# Mutations in a minibinder against a fumarylacetoacetase-like protein

Target, a fumarylacetoacetase-like C-terminal domain-containing protein from Betaproteobacteria: MTVASLPVAGTVYGVVMNDRVSVERLGAAAAEAPYKGAPKAPVLYIKPANTLVGEGAAVRLPAGEARVEVAATVGIVIGAPAARRTPADALETVAGYLLVADLSLPHASYYRPAIREKCFDSACPVAARVVPAAEAGSLARLTLRTAFDGLPVAERTLADLLRDVPQLIADVSEFMTLQTGDVLLVGVEYQSPQAAPGTQVHIAGGALGALTFSIAEETR

Starting design, an 85-residue minibinder: GEDDPEVEELEDGVYEFRLNGYVLVVDSSPSDRGYYSLMLARESFNEPYSREGVRRILEYARDVFEERGNTDVVEVLDEQLENLR

A model of the two together, with the target as the first chain:
Amino acid sequence: MTVASLPVAGTVYGVVMNDRVSVERLGAAAAEAPYKGAPKAPVLYIKPANTLVGEGAAVRLPAGEARVEVAATVGIVIGAPAARRTPADALETVAGYLLVADLSLPHASYYRPAIREKCFDSACPVAARVVPAAEAGSLARLTLRTAFDGLPVAERTLADLLRDVPQLIADVSEFMTLQTGDVLLVGVEYQSPQAAPGTQVHIAGGALGALTFSIAEETR
Amino acid sequence: GEDDPEVEELEDGVYEFRLNGYVLVVDSSPSDRGYYSLMLARESFNEPYSREGVRRILEYARDVFEERGNTDVVEVLDEQLENLR
Repeated sequence: MTVASLPVAGTVYGVVMNDRVSVERLGAAAAEAPYKGAPKAPVLYIKPANTLVGEGAAVRLPAGEARVEVAATVGIVIGAPAARRTPADALETVAGYLLVADLSLPHASYYRPAIREKCFDSACPVAARVVPAAEAGSLARLTLRTAFDGLPVAERTLADLLRDVPQLIADVSEFMTLQTGDVLLVGVEYQSPQAAPGTQVHIAGGALGALTFSIAEETR
Repeated sequence: GEDDPEVEELEDGVYEFRLNGYVLVVDSSPSDRGYYSLMLARESFNEPYSREGVRRILEYARDVFEERGNTDVVEVLDEQLENLR
């Protein structure tokens, strides 16, 4: 396994609560605090550099962990600094898109920040290639398909994002600058499928290609 | 009072800061490779982020860790504050 030339030069930022499916899965709780309807401010977190691994990697769970949620997602790769962008000009800052698996250990709260569960070593497998925006087309046409050991376990459309790519960049760049090389994930689905040690994971991302990695066998 | 900043240790080394409807979670324990983790949220999903609000909660957290002598976490928070310029 080599990580010498990962296609990520900057910081990876993740978000939750950016899709209609997750809001629906929260059910009646979505109408109550803290949600109070459609989210205007998705929860933002960093996937630190220790989490990044490349195509074909073996992900090693912390000792004693029997499962990991595998959330197939897409990263917006920033090609020019983005500060205070509008939805109308936000796409000018996009270099391309990257297929990503945003891993998290099981945790009780979807809303409450689950920082340790999302930031363990190897918790963010990334595909080998950033696909230029012109080649990728509209993300709204993508369906991400996840298989464990060759068996389909999930499909995820990107047509139902609450903040699409231009809007998400506009909202985040209002309060921080996204630097060239940063990656902004478009969000993960609540209750993504869980894998155990020994699982081979395959994510098919259509125009974005594929991402394969394994959950390493637990050491004895 | 209601405007007073709050800090709570959620588990050993993980701190939750609350200020003016912002929530910042900091894991003050480094990963195996010395990286620290942050998460930023609003208490209510109906409230947007503002640069000033984000700055203030980062500054609050920074001051708390500085008072406690955790210079490595202060450096991480200072890096995030630079992104707000």

The site centers on the target strand from Leu44 to Ile46, which pairs with the binder's fourth strand. Nearby, the binder's sheet covers a patch where the target's nonpolar Pro113 and Ile115 sit among the positive charges of Arg112 and Arg116. The binder's helices meet the target around Phe175, Met176 and Thr177. All structures and binding effects here are computed, not measured.

Each trial mutates the working design, meaning the best binder so far.

1. If the binder takes on Glu16Arg, its engagement with the target is predicted to be greatly impaired. Glu16, on the binder's second strand, forms a salt bridge with target Arg112, and the variant has no reliable placement. The reversal probably turns attraction into repulsion where binder Arg18 already brings a positive charge close.

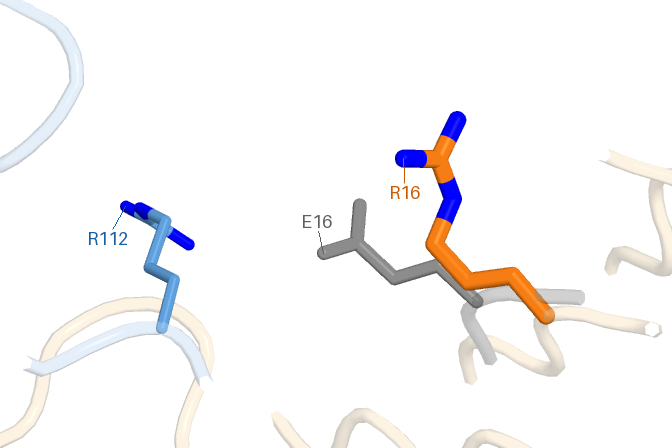
Glu16Arg beside target Arg112, with the old side chain in gray, the new one in orange and the target in blue. Here and below, any dashes link polar atoms that lie close in one sampled model; a bond that most other predictions lack is treated as absent in the text.

2. In models of the complex, the Asn83Gln variant binds less favorably than the working design. Asn83, in the binder's second helix, shares a backbone hydrogen bond with target Thr177. Glutamine could in principle keep that bond, so the contact does not explain why the binder's position becomes uncertain.

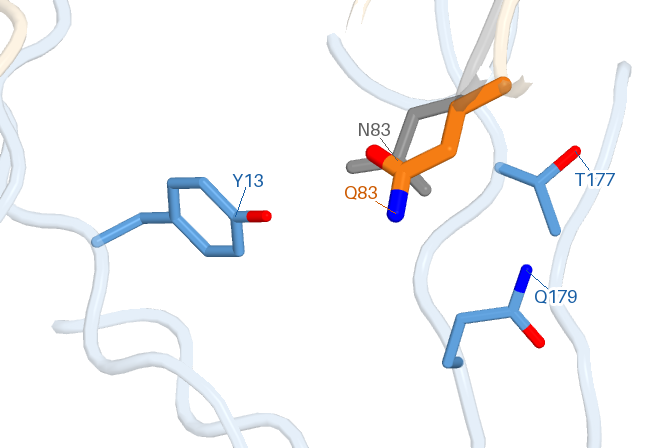
Asn83Gln with target Tyr13, Thr177 and Gln179.

3. The thing to know about Leu40Val+Gln80Glu is that it sharply weakens the predicted interaction. Binder Leu40 pairs its backbone with target Leu44, while Gln80 in the second helix grazes target Tyr13 and Ile46. No dependable complex emerges. A branched valine may disturb the paired strands, or the new charge may suit its nonpolar surroundings poorly.

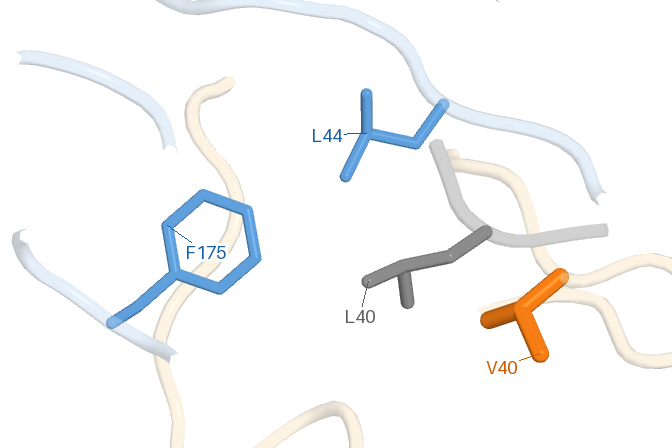
Leu40Val with target Leu44 and Phe175.

4. Relative to the working design, Glu11Lys+Ser37Asp makes the computed interaction much weaker. Glu11 on the binder's first strand forms a salt bridge with target Arg116, and Ser37 on the fourth rests against target Ile115 and Cys119. The variant cannot be placed with confidence. Repulsion at the lysine and burial of the charged aspartate are both plausible causes.

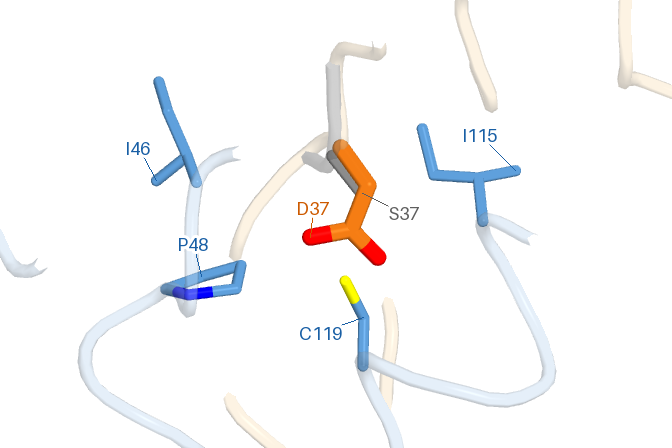
Ser37Asp, laid onto the earlier design's pose, with target Ile46, Pro48, Ile115 and Cys119.

5. If the binder takes on Asn83Phe, its engagement is expected to suffer badly. A small polar side chain gives way to a bulky ring where the binder's backbone bonds to target Thr177, and the binding mode becomes unclear. This spot may accommodate a rigid aromatic group poorly.

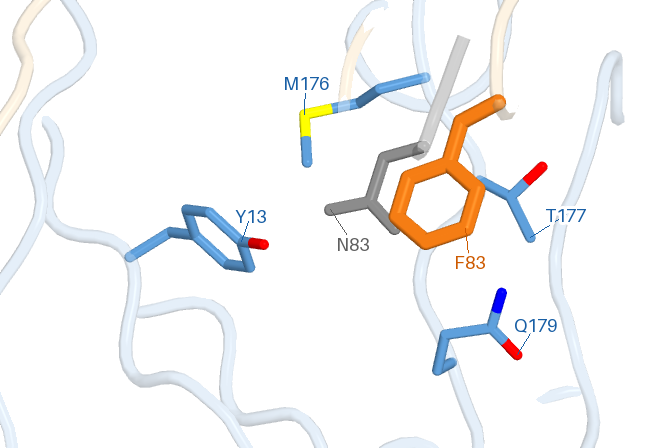
Asn83Phe with target Tyr13, Met176, Thr177 and Gln179.

6. In the modelled complex, the Leu40Val+Arg42Tyr variant binds far less favorably than the working design. Both positions lie on the binder's fourth strand, with backbone hydrogen bonds to target Leu44 and Tyr111 respectively. The new contacts cannot be read reliably. A second large loss involving Leu40Val casts suspicion on valine, though neither trial isolates it.

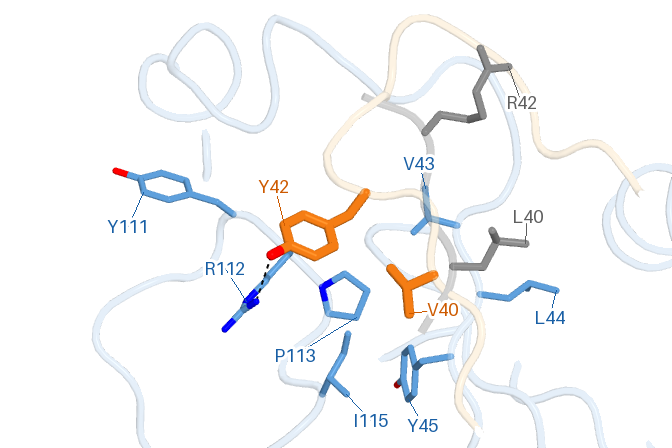
Leu40Val+Arg42Tyr with target Val43, Leu44, Tyr45, Tyr111 and Pro113.

7. The predicted effect of Ser31Gly+Tyr35Glu is to weaken the interaction. In the binder's loop, Ser31 brushes target Asn50 and Asp121, and binder Tyr35 lies against target Ala49 and Asn50. The variant settles into no clear position. Losing the ring may cost packing, and glycine may loosen the loop.

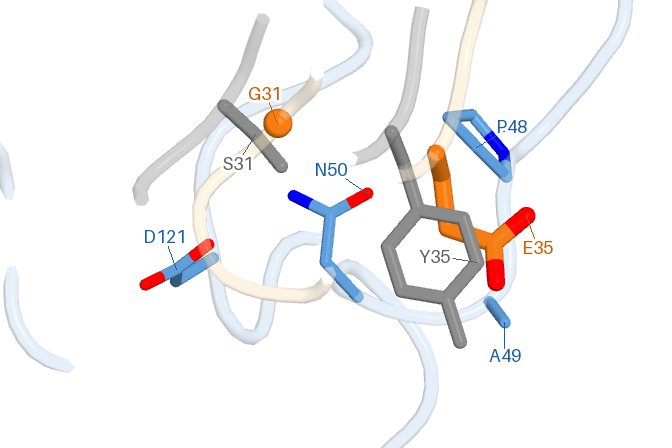
Ser31Gly+Tyr35Glu with target Pro48, Ala49, Asn50 and Asp121.

8. Relative to the working design, Glu43Gln+Gln80Trp makes the predicted interaction weaker. Binder Glu43, in a loop, only skims target Pro34 and Tyr111, as binder Gln80 does target Tyr13 and Ile46. Tryptophan could be too large here, but these faint contacts and the variant's uncertain placement leave the cause open.

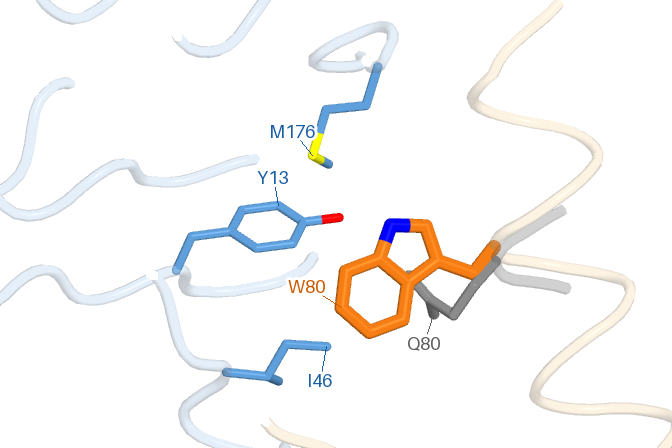
Gln80Trp with target Tyr13, Ile46 and Met176.

9. With Val14Trp+Asn83Phe, the binder's engagement is predicted to be severely impaired. Val14 on its second strand sits against target Ile115 and Arg116, and its Asn83 bonds to the backbone of target Thr177. No trustworthy arrangement results. Asn83Phe is already very costly alone, so little can be concluded about the tryptophan.

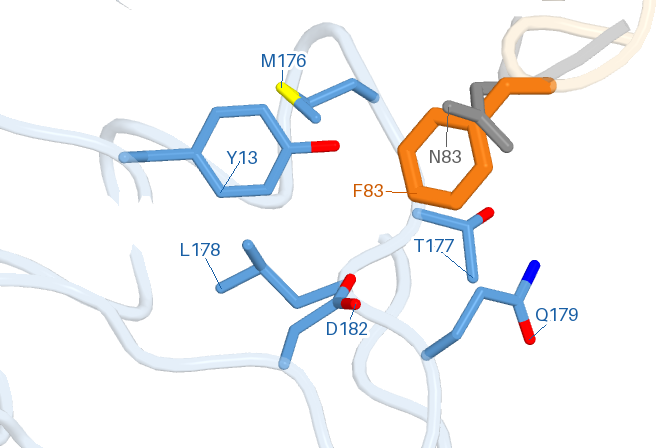
Asn83Phe, laid onto the earlier design's pose, with target Tyr13, Met176, Thr177 and Asp182.

10. In models of the complex, the Met39Ala+Arg51Lys variant binds more favorably than the working design. On the binder's fourth strand, Ala39 keeps methionine's contacts with target Tyr45 and Pro113 but gives up Val43. In the first helix, binder Lys51 stays against target Phe175 and near Arg84, losing a hydrogen bond to the backbone of target Glu174. Binder Ser37 gains a hydrogen bond to the backbone of target Ile46 and contact with Pro48, while binder Leu40 reaches target Phe175. The smaller alanine may let the strand seat more closely, although the mutations are not separated here. Both are carried forward.

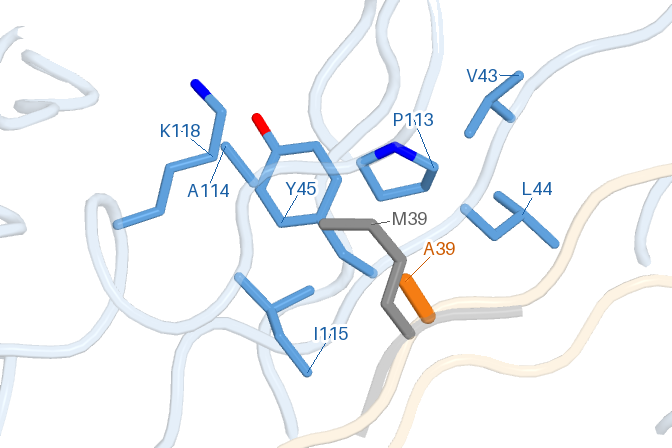
Met39Ala with target Val43, Tyr45, Pro113 and Ile115.

11. The thing to know about Ser37Val+Lys51Arg is that it greatly weakens the computed interaction. Valine lacks the hydroxyl with which binder Ser37 bonds to the backbone of target Ile46, while arginine restores the binder's original residue beside target Phe175. Losing that bond is a plausible cause, but the variant's geometry is too uncertain to show it.

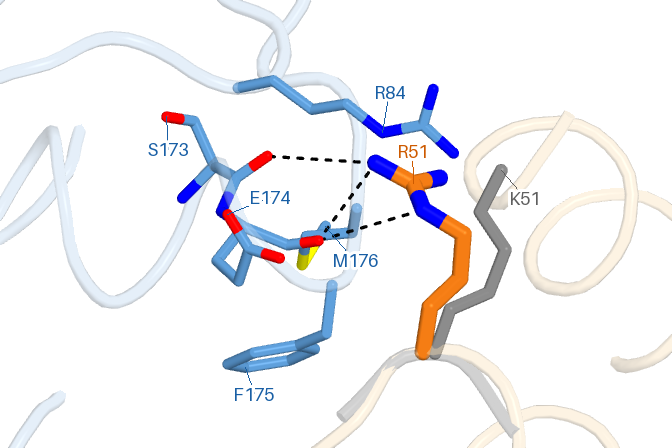
Lys51Arg with target Arg84, Glu174 and Phe175.

12. Relative to the working design, Ser50Thr+Asn83Lys makes the predicted interaction stronger. Binder loop position 50 only grazes target Phe175 with either residue. Lys83 keeps the backbone bond to target Thr177 and adds a salt bridge with target Asp182, hydrogen bonds to Thr11 and Tyr13, and packing against Met176. Binder Gln80 also engages target Tyr13 and Ile46 more fully, though some contacts elsewhere lapse, including a backbone bond from binder Phe45 to target Ala41. Lysine's reach and positive charge, a combination that glutamine and phenylalanine lack, offer a possible explanation, but threonine may contribute. Both mutations join the working design.

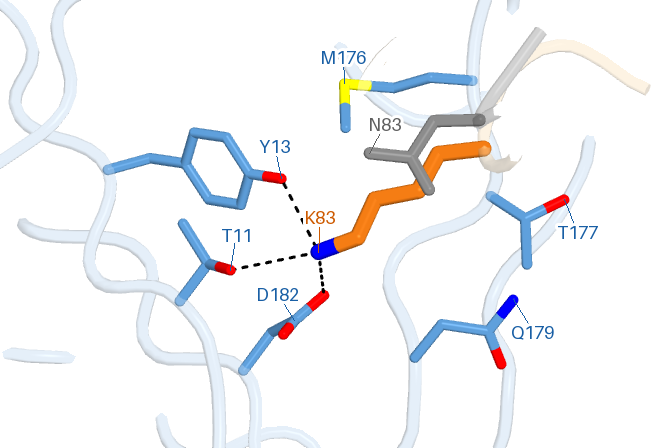
Asn83Lys with target Thr11, Tyr13, Met176, Thr177 and Asp182.

13. If the binder takes on Lys51Arg alone, its engagement is predicted to be roughly preserved. Either side chain lies against target Phe175, and arginine's approach to the like charge of target Arg84 has no evident cost. This suggests that Met39Ala mattered more in trial 10. The working design keeps Lys51.

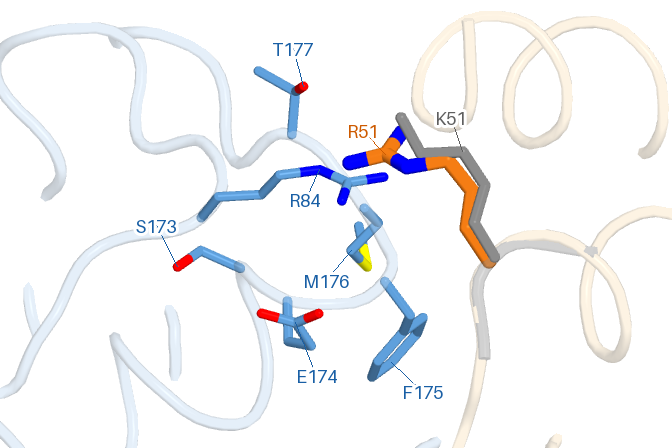
Lys51Arg with target Arg84, Glu174, Phe175 and Met176.

14. In the modelled complex, the Asp27Leu variant binds more favorably than the working design. Asp27, on the binder's third strand, touches target Ile115 and forms a salt bridge with Arg116. Leucine trades the bridge for packing across target Ile115, Arg116 and Cys119, while a few contacts from binder residues 42 to 46 drop away. Nonpolar coverage seems to be worth more here than another charge, perhaps because binder Glu11 already pairs with target Arg116. Leu27 is carried forward.

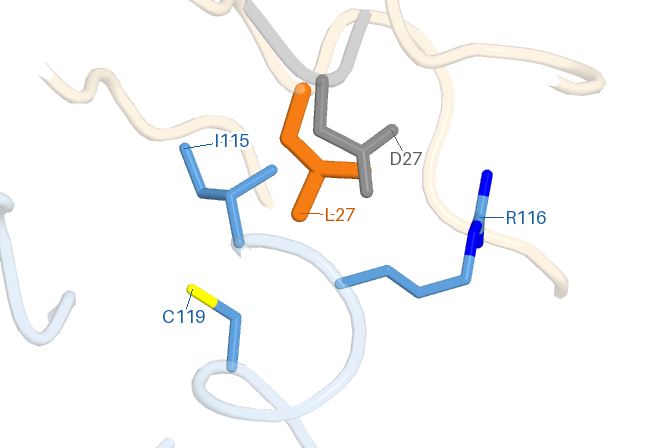
Asp27Leu with target Ile115, Arg116 and Cys119.

15. Applied to this working design, Ser37Val+Lys51Arg is predicted to weaken the interaction greatly. Binder Val37 fits against target Pro48, Ile115 and Cys119 but loses serine's hydrogen bond to the Ile46 backbone. Binder Arg51 keeps contact with target Phe175, bonds to its backbone and nears target Arg84. Since Lys51Arg alone changes little in trial 13, the valine is the likelier cause.

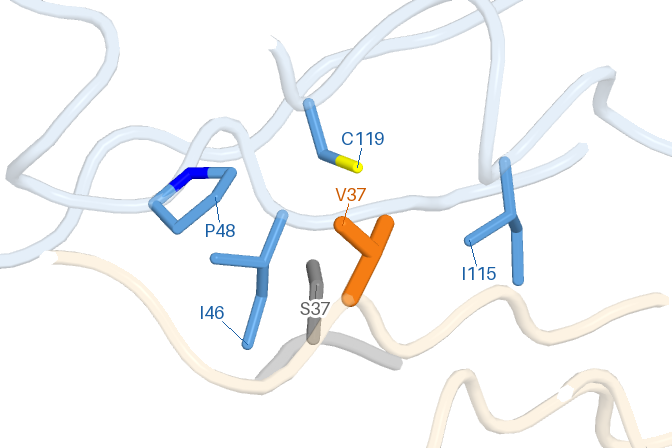
Ser37Val with target Ile46, Pro48, Ile115 and Cys119.

16. Relative to the working design, Lys83Arg leaves the computed interaction about as strong. Arginine retains the salt bridge with target Asp182 and the contacts with Tyr13, Met176 and Thr177, exchanging a hydrogen bond to target Thr11 for packing against Gln179. Either long, positive side chain appears to serve. Lys83 stays.

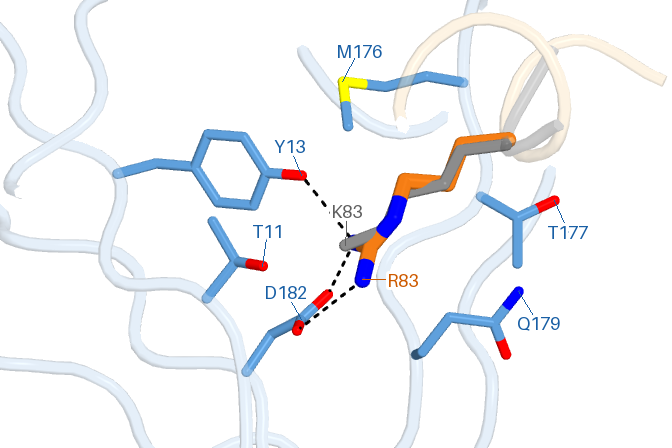
Lys83Arg with target Thr11, Tyr13, Gln179 and Asp182.

17. If the binder takes on Val25Leu+Ser37Val, its engagement is expected to fall steeply. Position 25 on its third strand contacts target Ile115 with either residue. Val37 again gains target Cys119 and forfeits the bond to target Ile46. A large loss with a different partner mutation supports the inference that extra packing cannot replace serine's hydroxyl.

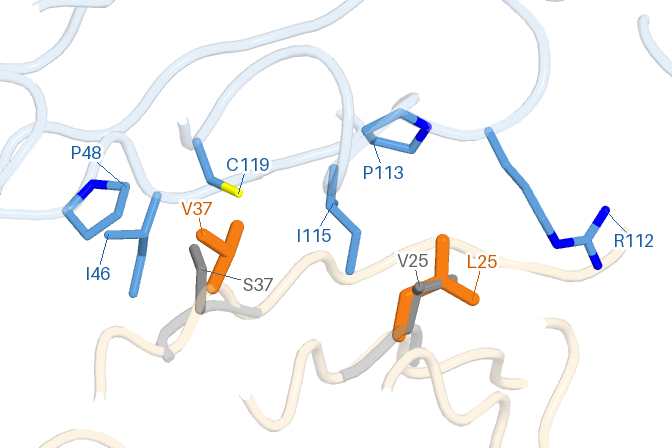
Val25Leu+Ser37Val with target Ile46, Pro48, Ile115 and Cys119.

18. In models of the complex, the Glu2Arg+Arg42Leu variant binds far less favorably than the working design. Binder loop position 2 has no lasting target contact before or after. Binder Arg42 only brushes target Ala41, whereas Leu42 makes a backbone hydrogen bond to target Tyr111. Packing is lost between binder Val25 and target Ile115 and between binder Gln80 and target Tyr13, but gained between binder Tyr35 and target Pro48. These shifts do not readily explain so large a drop.

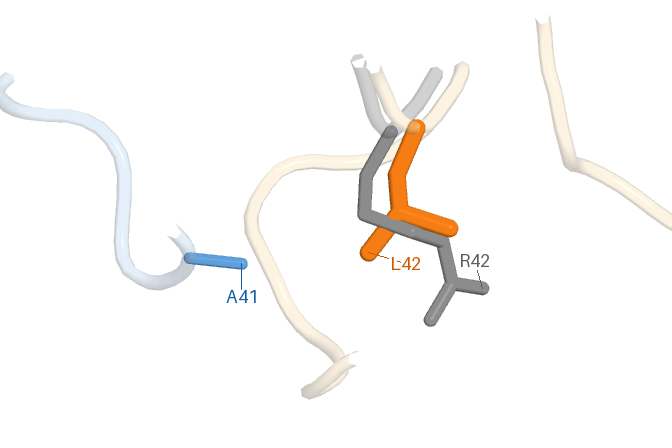
Arg42Leu with target Ala41.

The best design overall is the one from trial 14, carrying Asp27Leu+Met39Ala+Ser50Thr+Arg51Lys+Asn83Lys. Its interface is modelled with confidence, and it is predicted to bind far more favorably than the starting design.

Final design: GEDDPEVEELEDGVYEFRLNGYVLVVLSSPSDRGYYSLALARESFNEPYTKEGVRRILEYARDVFEERGNTDVVEVLDEQLEKLR

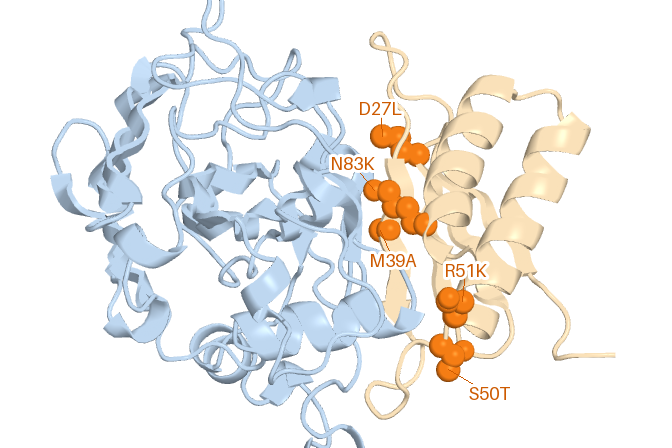
The whole final complex, with the target in pale blue, the binder in pale orange and the side chains that differ from the start as orange spheres.

The predictions favor a binder whose fourth strand pairs closely with target Leu44 to Ile46. That strand does best with serine at 37 to bond to the target backbone, a small residue such as alanine at 39, and probably leucine at 40. Over target Ile115 and Cys119, they favor nonpolar leucine at binder position 27, with binder Glu11 and Glu16 kept to meet target Arg116 and Arg112. Binder position 83 suits a long, positive side chain that reaches target Asp182, and lysine or arginine serves about equally there and at position 51, against target Phe175.

The predictions argue against a positive charge at binder position 16, glutamine or phenylalanine at 83 and, by repeated inference, valine at 37. Lysine at 11, aspartate at 37, valine at 40 and replacements for binder Tyr35, Arg42 or Gln80 also call for caution, though each was tested only alongside another mutation.